# Nanobody edits against an HPt domain-containing protein

The target is an HPt domain-containing protein from Thermodesulfobacteriota.

Target sequence (possibly a single domain): MVKWQREKLLQELEPEELNELLEIFYLSSKQLTEEIEKALSSGEIDTVREKAHSLKGACATIFLEEAHVLAFNLEKAVSLAEAQNLFKKLKKELKAFWQMLEKRSKDNDK

Starting nanobody, numbered sequentially along the chain: DVQLQESGGGLVQAGGSLRLSCAASGSLDDGFTVGWWRQAPGKEREFVARIIGNLLTILADSVKGRFTISIDSAENTLALQMNRLKPEDTAVYYCFAKDDSEYWGQGTQVTVSS

This is the structural model for those sequences.
Amino acid sequence: MVKWQREKLLQELEPEELNELLEIFYLSSKQLTEEIEKALSSGEIDTVREKAHSLKGACATIFLEEAHVLAFNLEKAVSLAEAQNLFKKLKKELKAFWQMLEKRSKDNDK
Amino acid sequence: DVQLQESGGGLVQAGGSLRLSCAASGSLDDGFTVGWWRQAPGKEREFVARIIGNLLTILADSVKGRFTISIDSAENTLALQMNRLKPEDTAVYYCFAKDDSEYWGQGTQVTVSS
């Protein structure tokens, strides 16, 4: 189960605003993850750090704590081997969250 | 600690435009919500616009279509473009940033004459 501090967002956002923020997060985090994967396969560590920095910010914004920590550590990784290991863990956390968002969207359609 | 300084306030005729800027002295990291609030004489401070984590922009209904908020990460500045100004937009405008703590600027006066 993905640990997500949804209640912190609801203290500051109307439900419609939350839905819009989550849609932006869903799309941007998928794009960033694809970019990181390509950069890792090409050994482009500076690109990995740049995209991890962006993903760190997105995760922090929605209070997705574990993914935030993993993105922070990925930004600070000193080797490709370390970066690949951290990215594997980060992608697992994000996939779980994306699945939760997809289920939430399906339930709203009913 | 983050220190915020507003600039760009002044006197403008109704229908005119004005651009406010807010310089941050500390680094605004990824988790900040940044924005603008305003306070007219004798009234409570009211929300104008905010950017949540550089992902979502929210504007008060009273300024939608007239005001635009933006952030320049390289310059560490927040801007508020105000178009088609009305006398009721007259207020002190405060720059605002929040992570676990709240940070406020000193305010800049905007006066819209009819």

All structures and binding changes described here are computational predictions, not experimental observations.

## 1. L55F/L56D

The L55F/L56D variant is predicted to associate with the target less readily than the starting design, which remains the incumbent. In the binder's CDR2, Leu55 rests against target Leu21, Ile24, Ala58 and Thr61, and Leu56 against target Glu17, Glu20 and Leu21. The variant cannot be placed reliably. Phenylalanine may crowd the first site and aspartate may be repelled by the glutamates at the second, but the effects are not separated.

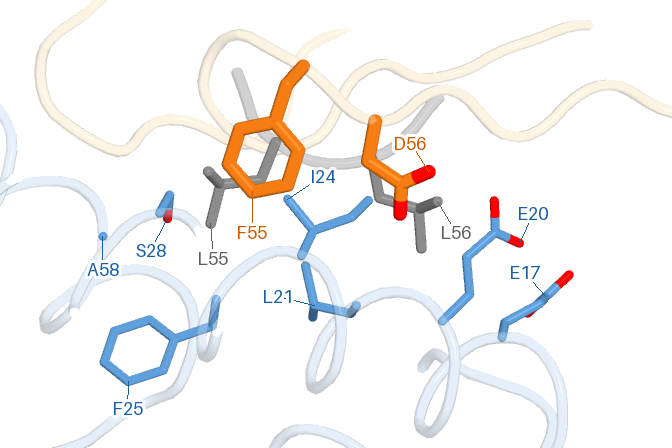
L55F/L56D laid onto the earlier design's pose near target Glu17, Glu20, Leu21 and Ile24, with old side chains gray, new ones orange and target residues blue. Here and below, any dashes link polar atoms that lie close in one sampled model; the discussion ignores those that don't recur across predictions.

## 2. G53S

G53S leaves the binder's predicted hold on the target looser than the incumbent's. Gly53 in CDR2 only grazes target Thr61, and with serine no dependable binding geometry emerges. There may be little room for a side chain here, or the loop may need a backbone conformation that glycine adopts most easily.

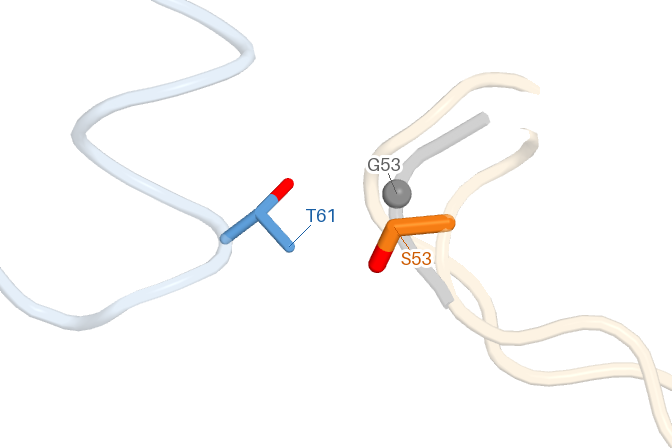
G53S beside target Thr61.

## 3. L55Y

Swapping in L55Y is expected to make the nanobody a weaker binder. Leucine's contacts with target Leu21, Ile24, Ala58 and Thr61 give way to an uncertain pose. Because this edit stands alone, it shows that position 55 is sensitive in itself. A rigid ring with a polar hydroxyl probably fits this largely nonpolar patch poorly.

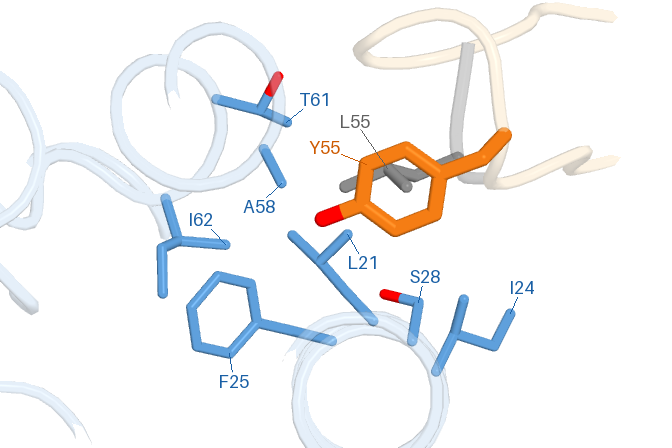
L55Y among target Leu21, Ile24, Phe25, Ala58 and Thr61.

## 4. R50K/K98L

R50K/K98L weakens predicted affinity. In the incumbent, both binder residues engage target Glu12: Arg50 in CDR2 hydrogen-bonds to its backbone, and Lys98 in CDR3 forms a salt bridge with its side chain. Lysine has less reach and fewer donor groups than arginine, while leucine cannot pair with a charge. Either change could account for the variant's lack of a settled pose.

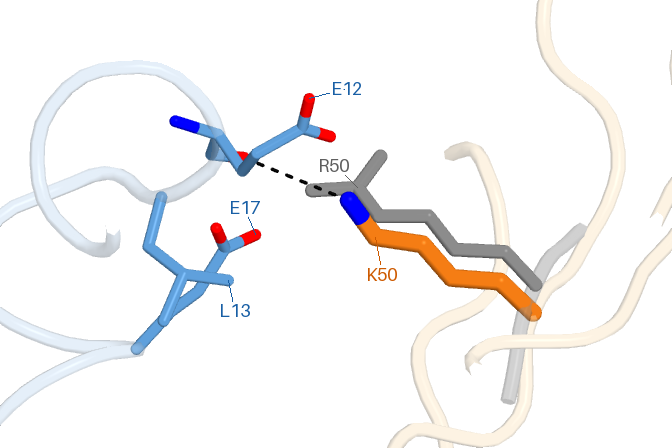
R50K near target Glu12, Leu13 and Glu17.

## 5. R50Y

The R50Y variant is modelled as engaging the target less readily than the incumbent. Its placement is unreliable even though binder Lys98 is retained. Tyrosine can donate a hydrogen bond, but it probably cannot reproduce the way arginine's flexible, positively charged side chain reaches the backbone of target Glu12.

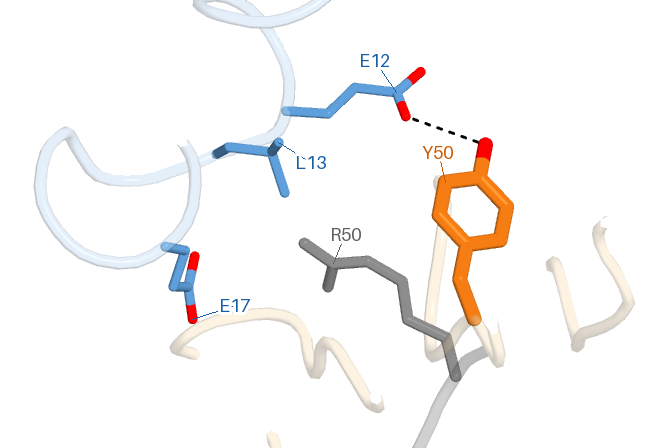
R50Y near target Glu12, Leu13 and Glu17.

## 6. I52R/I58V

I52R/I58V loosens the computed hold on the target. In CDR2 of the incumbent, Ile52 lies against target Leu13 and Ile58 against target Glu17; the variant has no well-defined pose. Arginine brings a charge to a hydrophobic contact, and valine shortens a packing side chain. Both are plausible costs, and this design does not distinguish them.

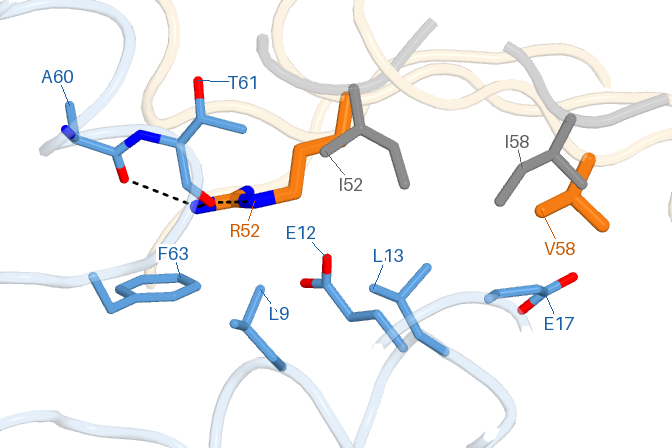
I52R/I58V with target Glu12, Leu13 and Glu17 among the surrounding residues.

## 7. D30L/L55I

Introducing D30L/L55I is expected to yield a weaker binder. Leucine at position 30 in CDR1 cannot make aspartate's salt bridge with target Lys56. Isoleucine keeps binder position 55 hydrophobic but branches closer to the backbone, which may spoil the fit against target Leu21 and Ile24. The pose becomes uncertain, and neither edit can be blamed individually.

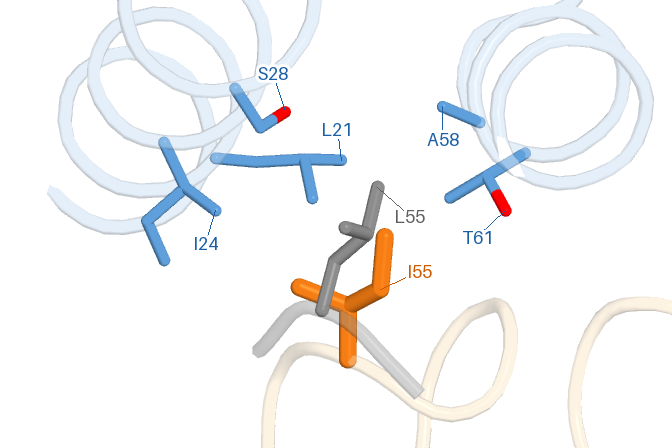
L55I among target Leu21, Ile24, Ala58 and Thr61.

## 8. I52L

I52L improves predicted affinity, and this design becomes the incumbent. Binder Leu52 contacts target Leu13 just as isoleucine did, while in CDR1 Asp30 gains a hydrogen bond to target His68. Moving the branch point outward may let the hydrophobic side chain sit more comfortably and shift the binder slightly, although the unchanged local partner does not itself explain the gain.

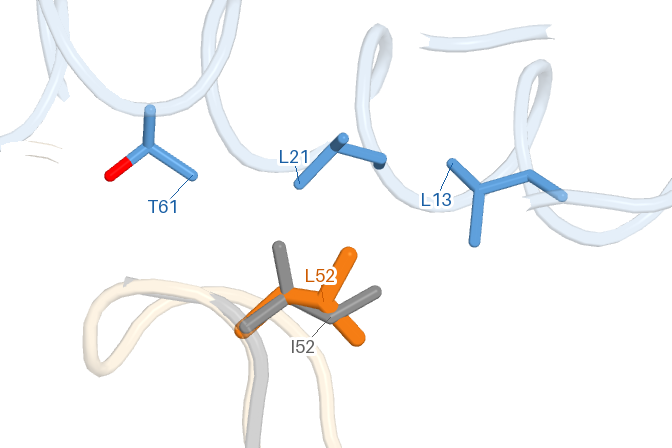
I52L near target Leu13, Leu21 and Thr61.

## 9. D30E/L56Y

The D30E/L56Y variant is predicted to associate less readily than the new incumbent. Binder Asp30 touches target Lys56 and hydrogen-bonds to His68, whereas Glu30 forms a salt bridge with that lysine and loses the histidine. Binder Tyr56 keeps leucine's contacts, now with target Glu17, Glu20, Leu21 and Ile24, and adds a hydrogen bond to Glu20. These contacts do not clearly explain the decline; new polar bonds may simply fail to repay the cost of displacing water.

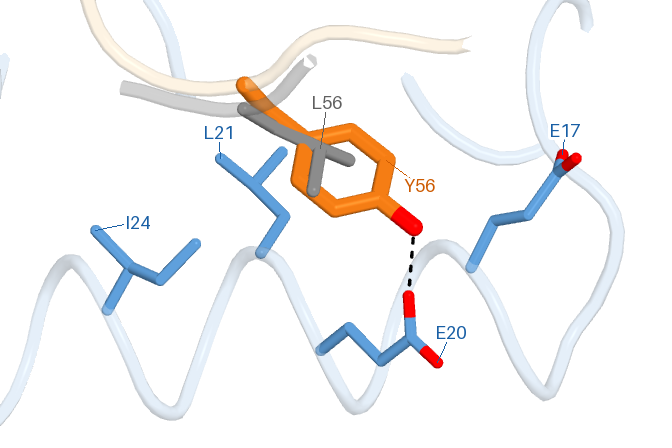
L56Y beside target Glu17, Glu20, Leu21 and Ile24.

## 10. L56I

L56I leaves the predicted hold much looser. Binder Leu56 spans target Glu17, Glu20, Leu21 and Ile24, but its isomer yields no trustworthy pose. Since size and hydrophobicity hardly change, shape is the likely cause: branching next to the backbone may strain the loop or keep the side chain from lying along the target helix.

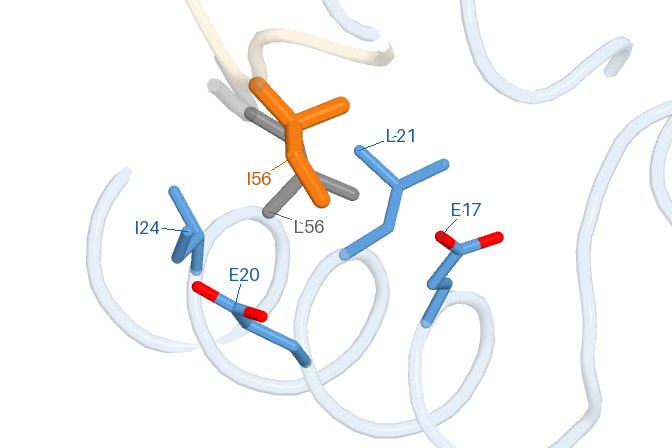
L56I beside target Glu17, Glu20, Leu21 and Ile24.

## 11. S101T

Swapping in S101T is expected to give a weaker binder. Neither serine nor threonine at this CDR3 position makes a persistent contact with the target, yet binder Asp30 loses its interactions with target Lys56 and His68. The added methyl group may act indirectly through loop conformation, but the contacts reveal no mechanism.

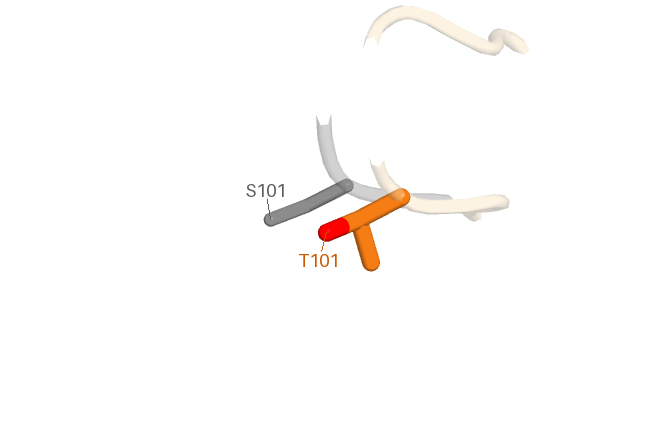
S101T, with no target residue close enough to be drawn.

## 12. G31Y

G31Y leaves predicted affinity about as it is, and the incumbent stands. Gly31 in CDR1 brushes target Ala60 and Thr61, whereas tyrosine finds no stable partner. The neighboring binder Phe32 now settles against target Leu9, Glu12 and Phe63, while Asp30 lets go of target Lys56 and His68. The loop appears to trade one set of contacts for another of similar worth.

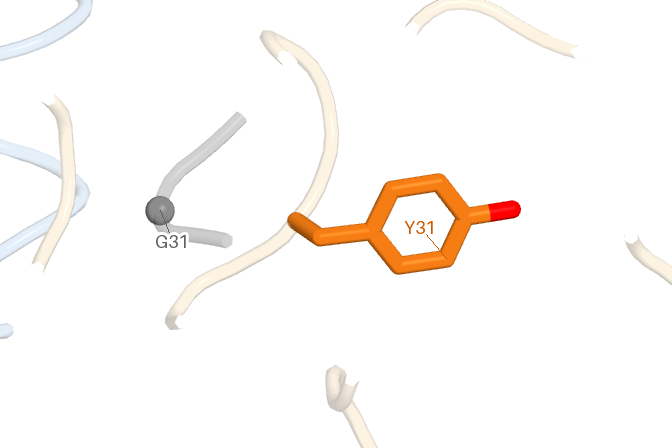
G31Y, with the old binder laid onto the new pose and no target residue close enough to be drawn.

## 13. G31W/L55E

The G31W/L55E variant is modelled as associating far less readily than the incumbent, and its position on the target is unresolved. Tryptophan replaces the glycine near target Ala60 and Thr61, and glutamate puts a charge into the patch around target Leu21, Ile24 and Ala58. Because binder position 31 has already tolerated an aromatic ring, L55E is the likelier cause, though it is not tested alone.

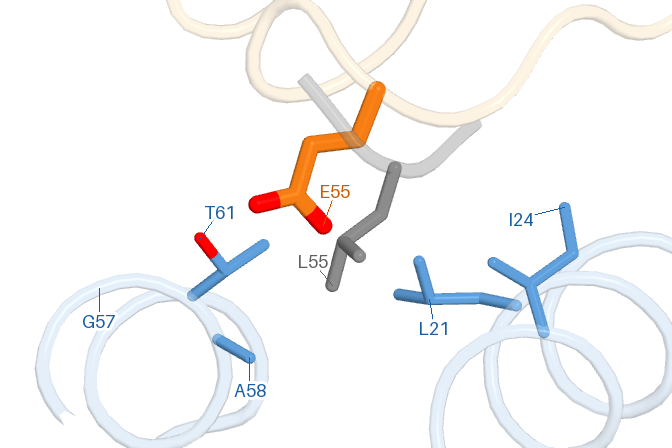
L55E among target Leu21, Ile24, Gly57, Ala58 and Thr61.

## 14. G31M/F32W

G31M/F32W tightens the predicted hold, and both edits pass into the new incumbent. Binder Phe32 has no lasting target contact in the previous incumbent, but Trp32 lies against target Glu12, Thr61 and Phe63 and hydrogen-bonds to the Thr61 backbone. The indole offers a broad face and an NH donor that phenylalanine lacks.

Binder Met31 makes no steady contact, and Asp30 loses target Lys56 and His68. As with G31Y, replacing the glycine may help turn residue 32 toward the target, so the gain belongs to the pair of edits.

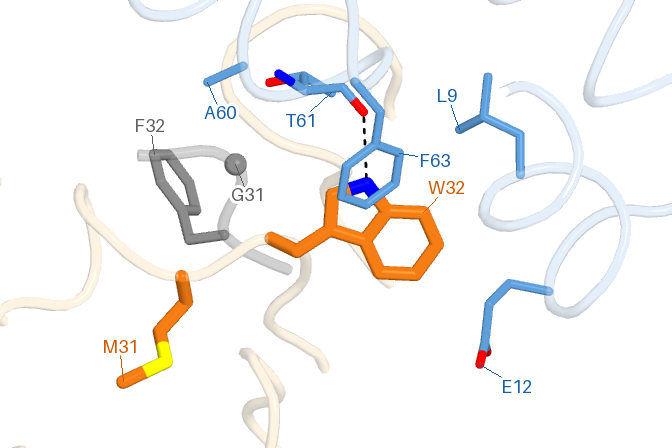
G31M/F32W near target Leu9, Glu12, Ala60, Thr61 and Phe63.

## 15. G53Y

Introducing G53Y is expected to make a much weaker binder. Glycine's glancing contact with target Thr61 gives way to a complex that cannot be modelled with confidence. Together with the serine result, this suggests that binder position 53 needs glycine's small size or backbone freedom.

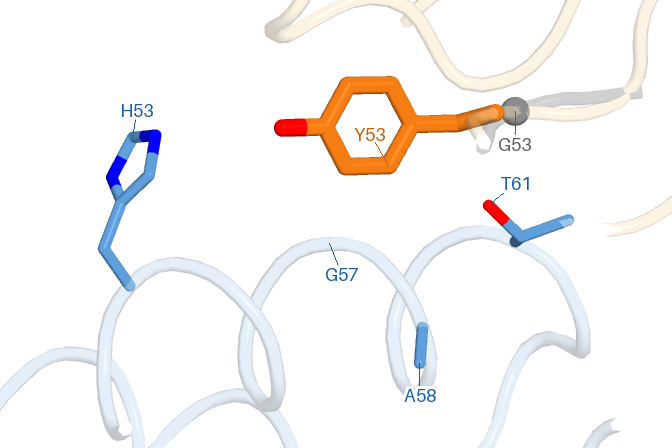
G53Y near target His53, Gly57, Ala58 and Thr61.

## 16. L56M

L56M improves predicted affinity and is carried forward. In the outgoing incumbent, binder Leu56 touches target Glu20, Leu21 and Ile24; methionine keeps these and also reaches Glu17. Nearby, binder Asn54 gains hydrogen bonds to the backbone of target Ser54 and Ala58, along with a contact to Gly57. A flexible, unbranched side chain may follow the helix surface better than leucine, isoleucine or tyrosine, letting CDR2 seat more closely.

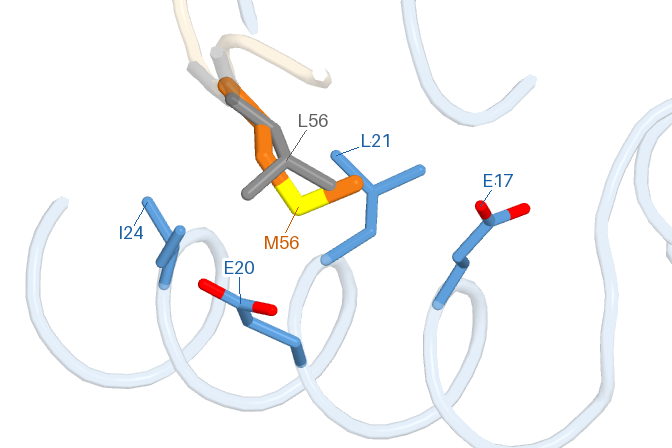
L56M beside target Glu17, Glu20, Leu21 and Ile24.

## 17. R50N

The R50N variant is predicted to associate far less readily than the incumbent. Asparagine, probably too short to reach, loses arginine's hydrogen bond to the backbone of target Glu12. Binder Trp32 also loses its contacts with target Glu12 and Thr61, including its backbone hydrogen bond. Arg50 therefore seems to support the neighboring part of the interface as well as its own.

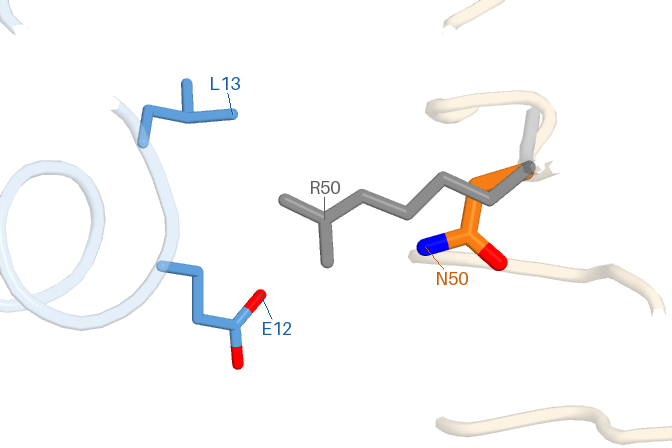
R50N near target Glu12 and Leu13.

## 18. L55K

L55K leaves the computed hold far looser, with no credible pose. In the incumbent, binder Leu55 nestles among target Leu21, Ile24, Phe25, Ala58 and Thr61. Lysine's methylene groups could pack here, but its amino group would lack an obvious charged partner. Burying that charge is probably costly, as is suspected for glutamate.

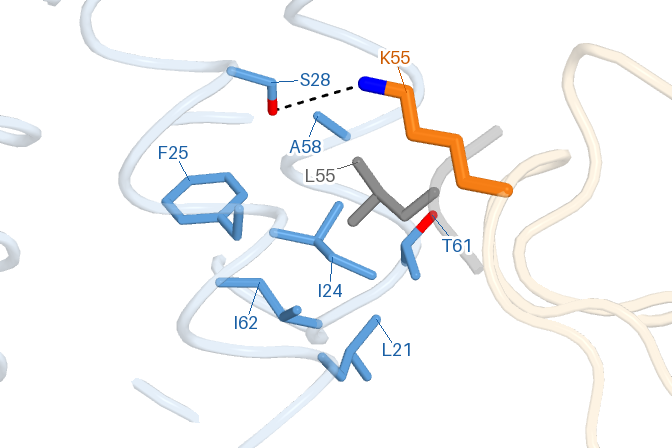
L55K among target Leu21, Ile24, Phe25, Ala58, Thr61 and Ile62.

## 19. N54D

Swapping in N54D is expected to give a weaker binder, so the incumbent is retained. Binder Asn54 hydrogen-bonds to the backbone of target Ser54 and Ala58 and touches Gly57, whereas aspartate keeps no consistent contact. The two side chains are nearly the same shape, which suggests that the site needs the amide's donor group or disfavors a negative charge.

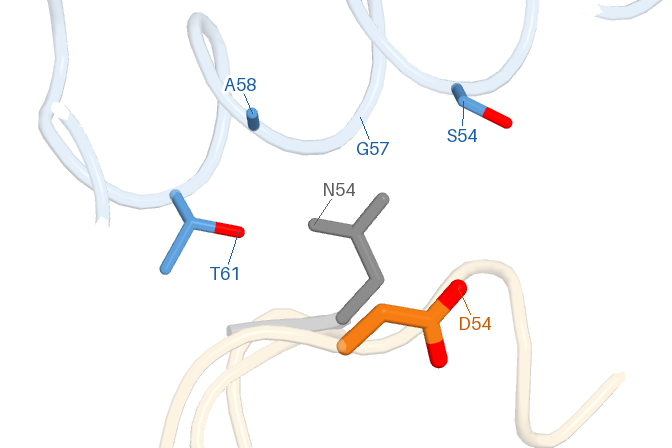
N54D near target Ser54, Gly57, Ala58 and Thr61.

## Final design

The best design overall is design 16, which carries G31M/F32W/I52L/L56M. It is predicted to bind far better than the starting nanobody, and its interface is modelled with confidence.

Final sequence: DVQLQESGGGLVQAGGSLRLSCAASGSLDDMWTVGWWRQAPGKEREFVARILGNLMTILADSVKGRFTISIDSAENTLALQMNRLKPEDTAVYYCFAKDDSEYWGQGTQVTVSS

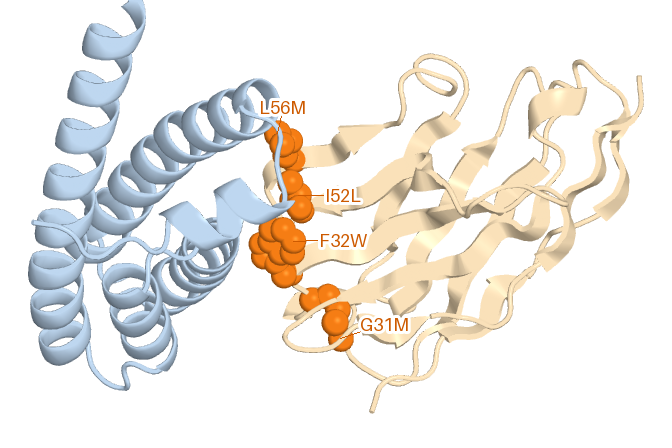
The whole final complex, with the target pale blue, the binder pale orange and the side chains that differ from the start as orange spheres.

## What the predictions favor

The predictions favor a closely fitted, nonpolar CDR2 against the target's helices. Binder Leu55 occupies the patch formed by target Leu21, Ile24, Phe25, Ala58 and Thr61, and every design that replaces it fares worse. Methionine is preferred at binder position 56, along target Glu17, Glu20, Leu21 and Ile24. Binder position 52 favors leucine over isoleucine against target Leu13, while Ile58 retains its contact with target Glu17.

Around this core, the predictions favor hydrogen bonds to the target backbone: from binder Arg50 to Glu12, from Asn54 to Ser54 and Ala58, and from Trp32 to Thr61. Trp32, introduced together with Met31, also covers target Leu9, Glu12 and Phe63. Binder Lys98 supplies a salt bridge to target Glu12, though it is never tested alone. The early contacts of binder Asp30 appear dispensable once Trp32 is engaged.

On the binder, the predictions argue against charged or aromatic residues at position 55, isoleucine at 56, aspartate at 54, and replacing Gly53 or Arg50. They also counsel caution with conservative edits, since even threonine at 101, away from the target, is computed to weaken binding.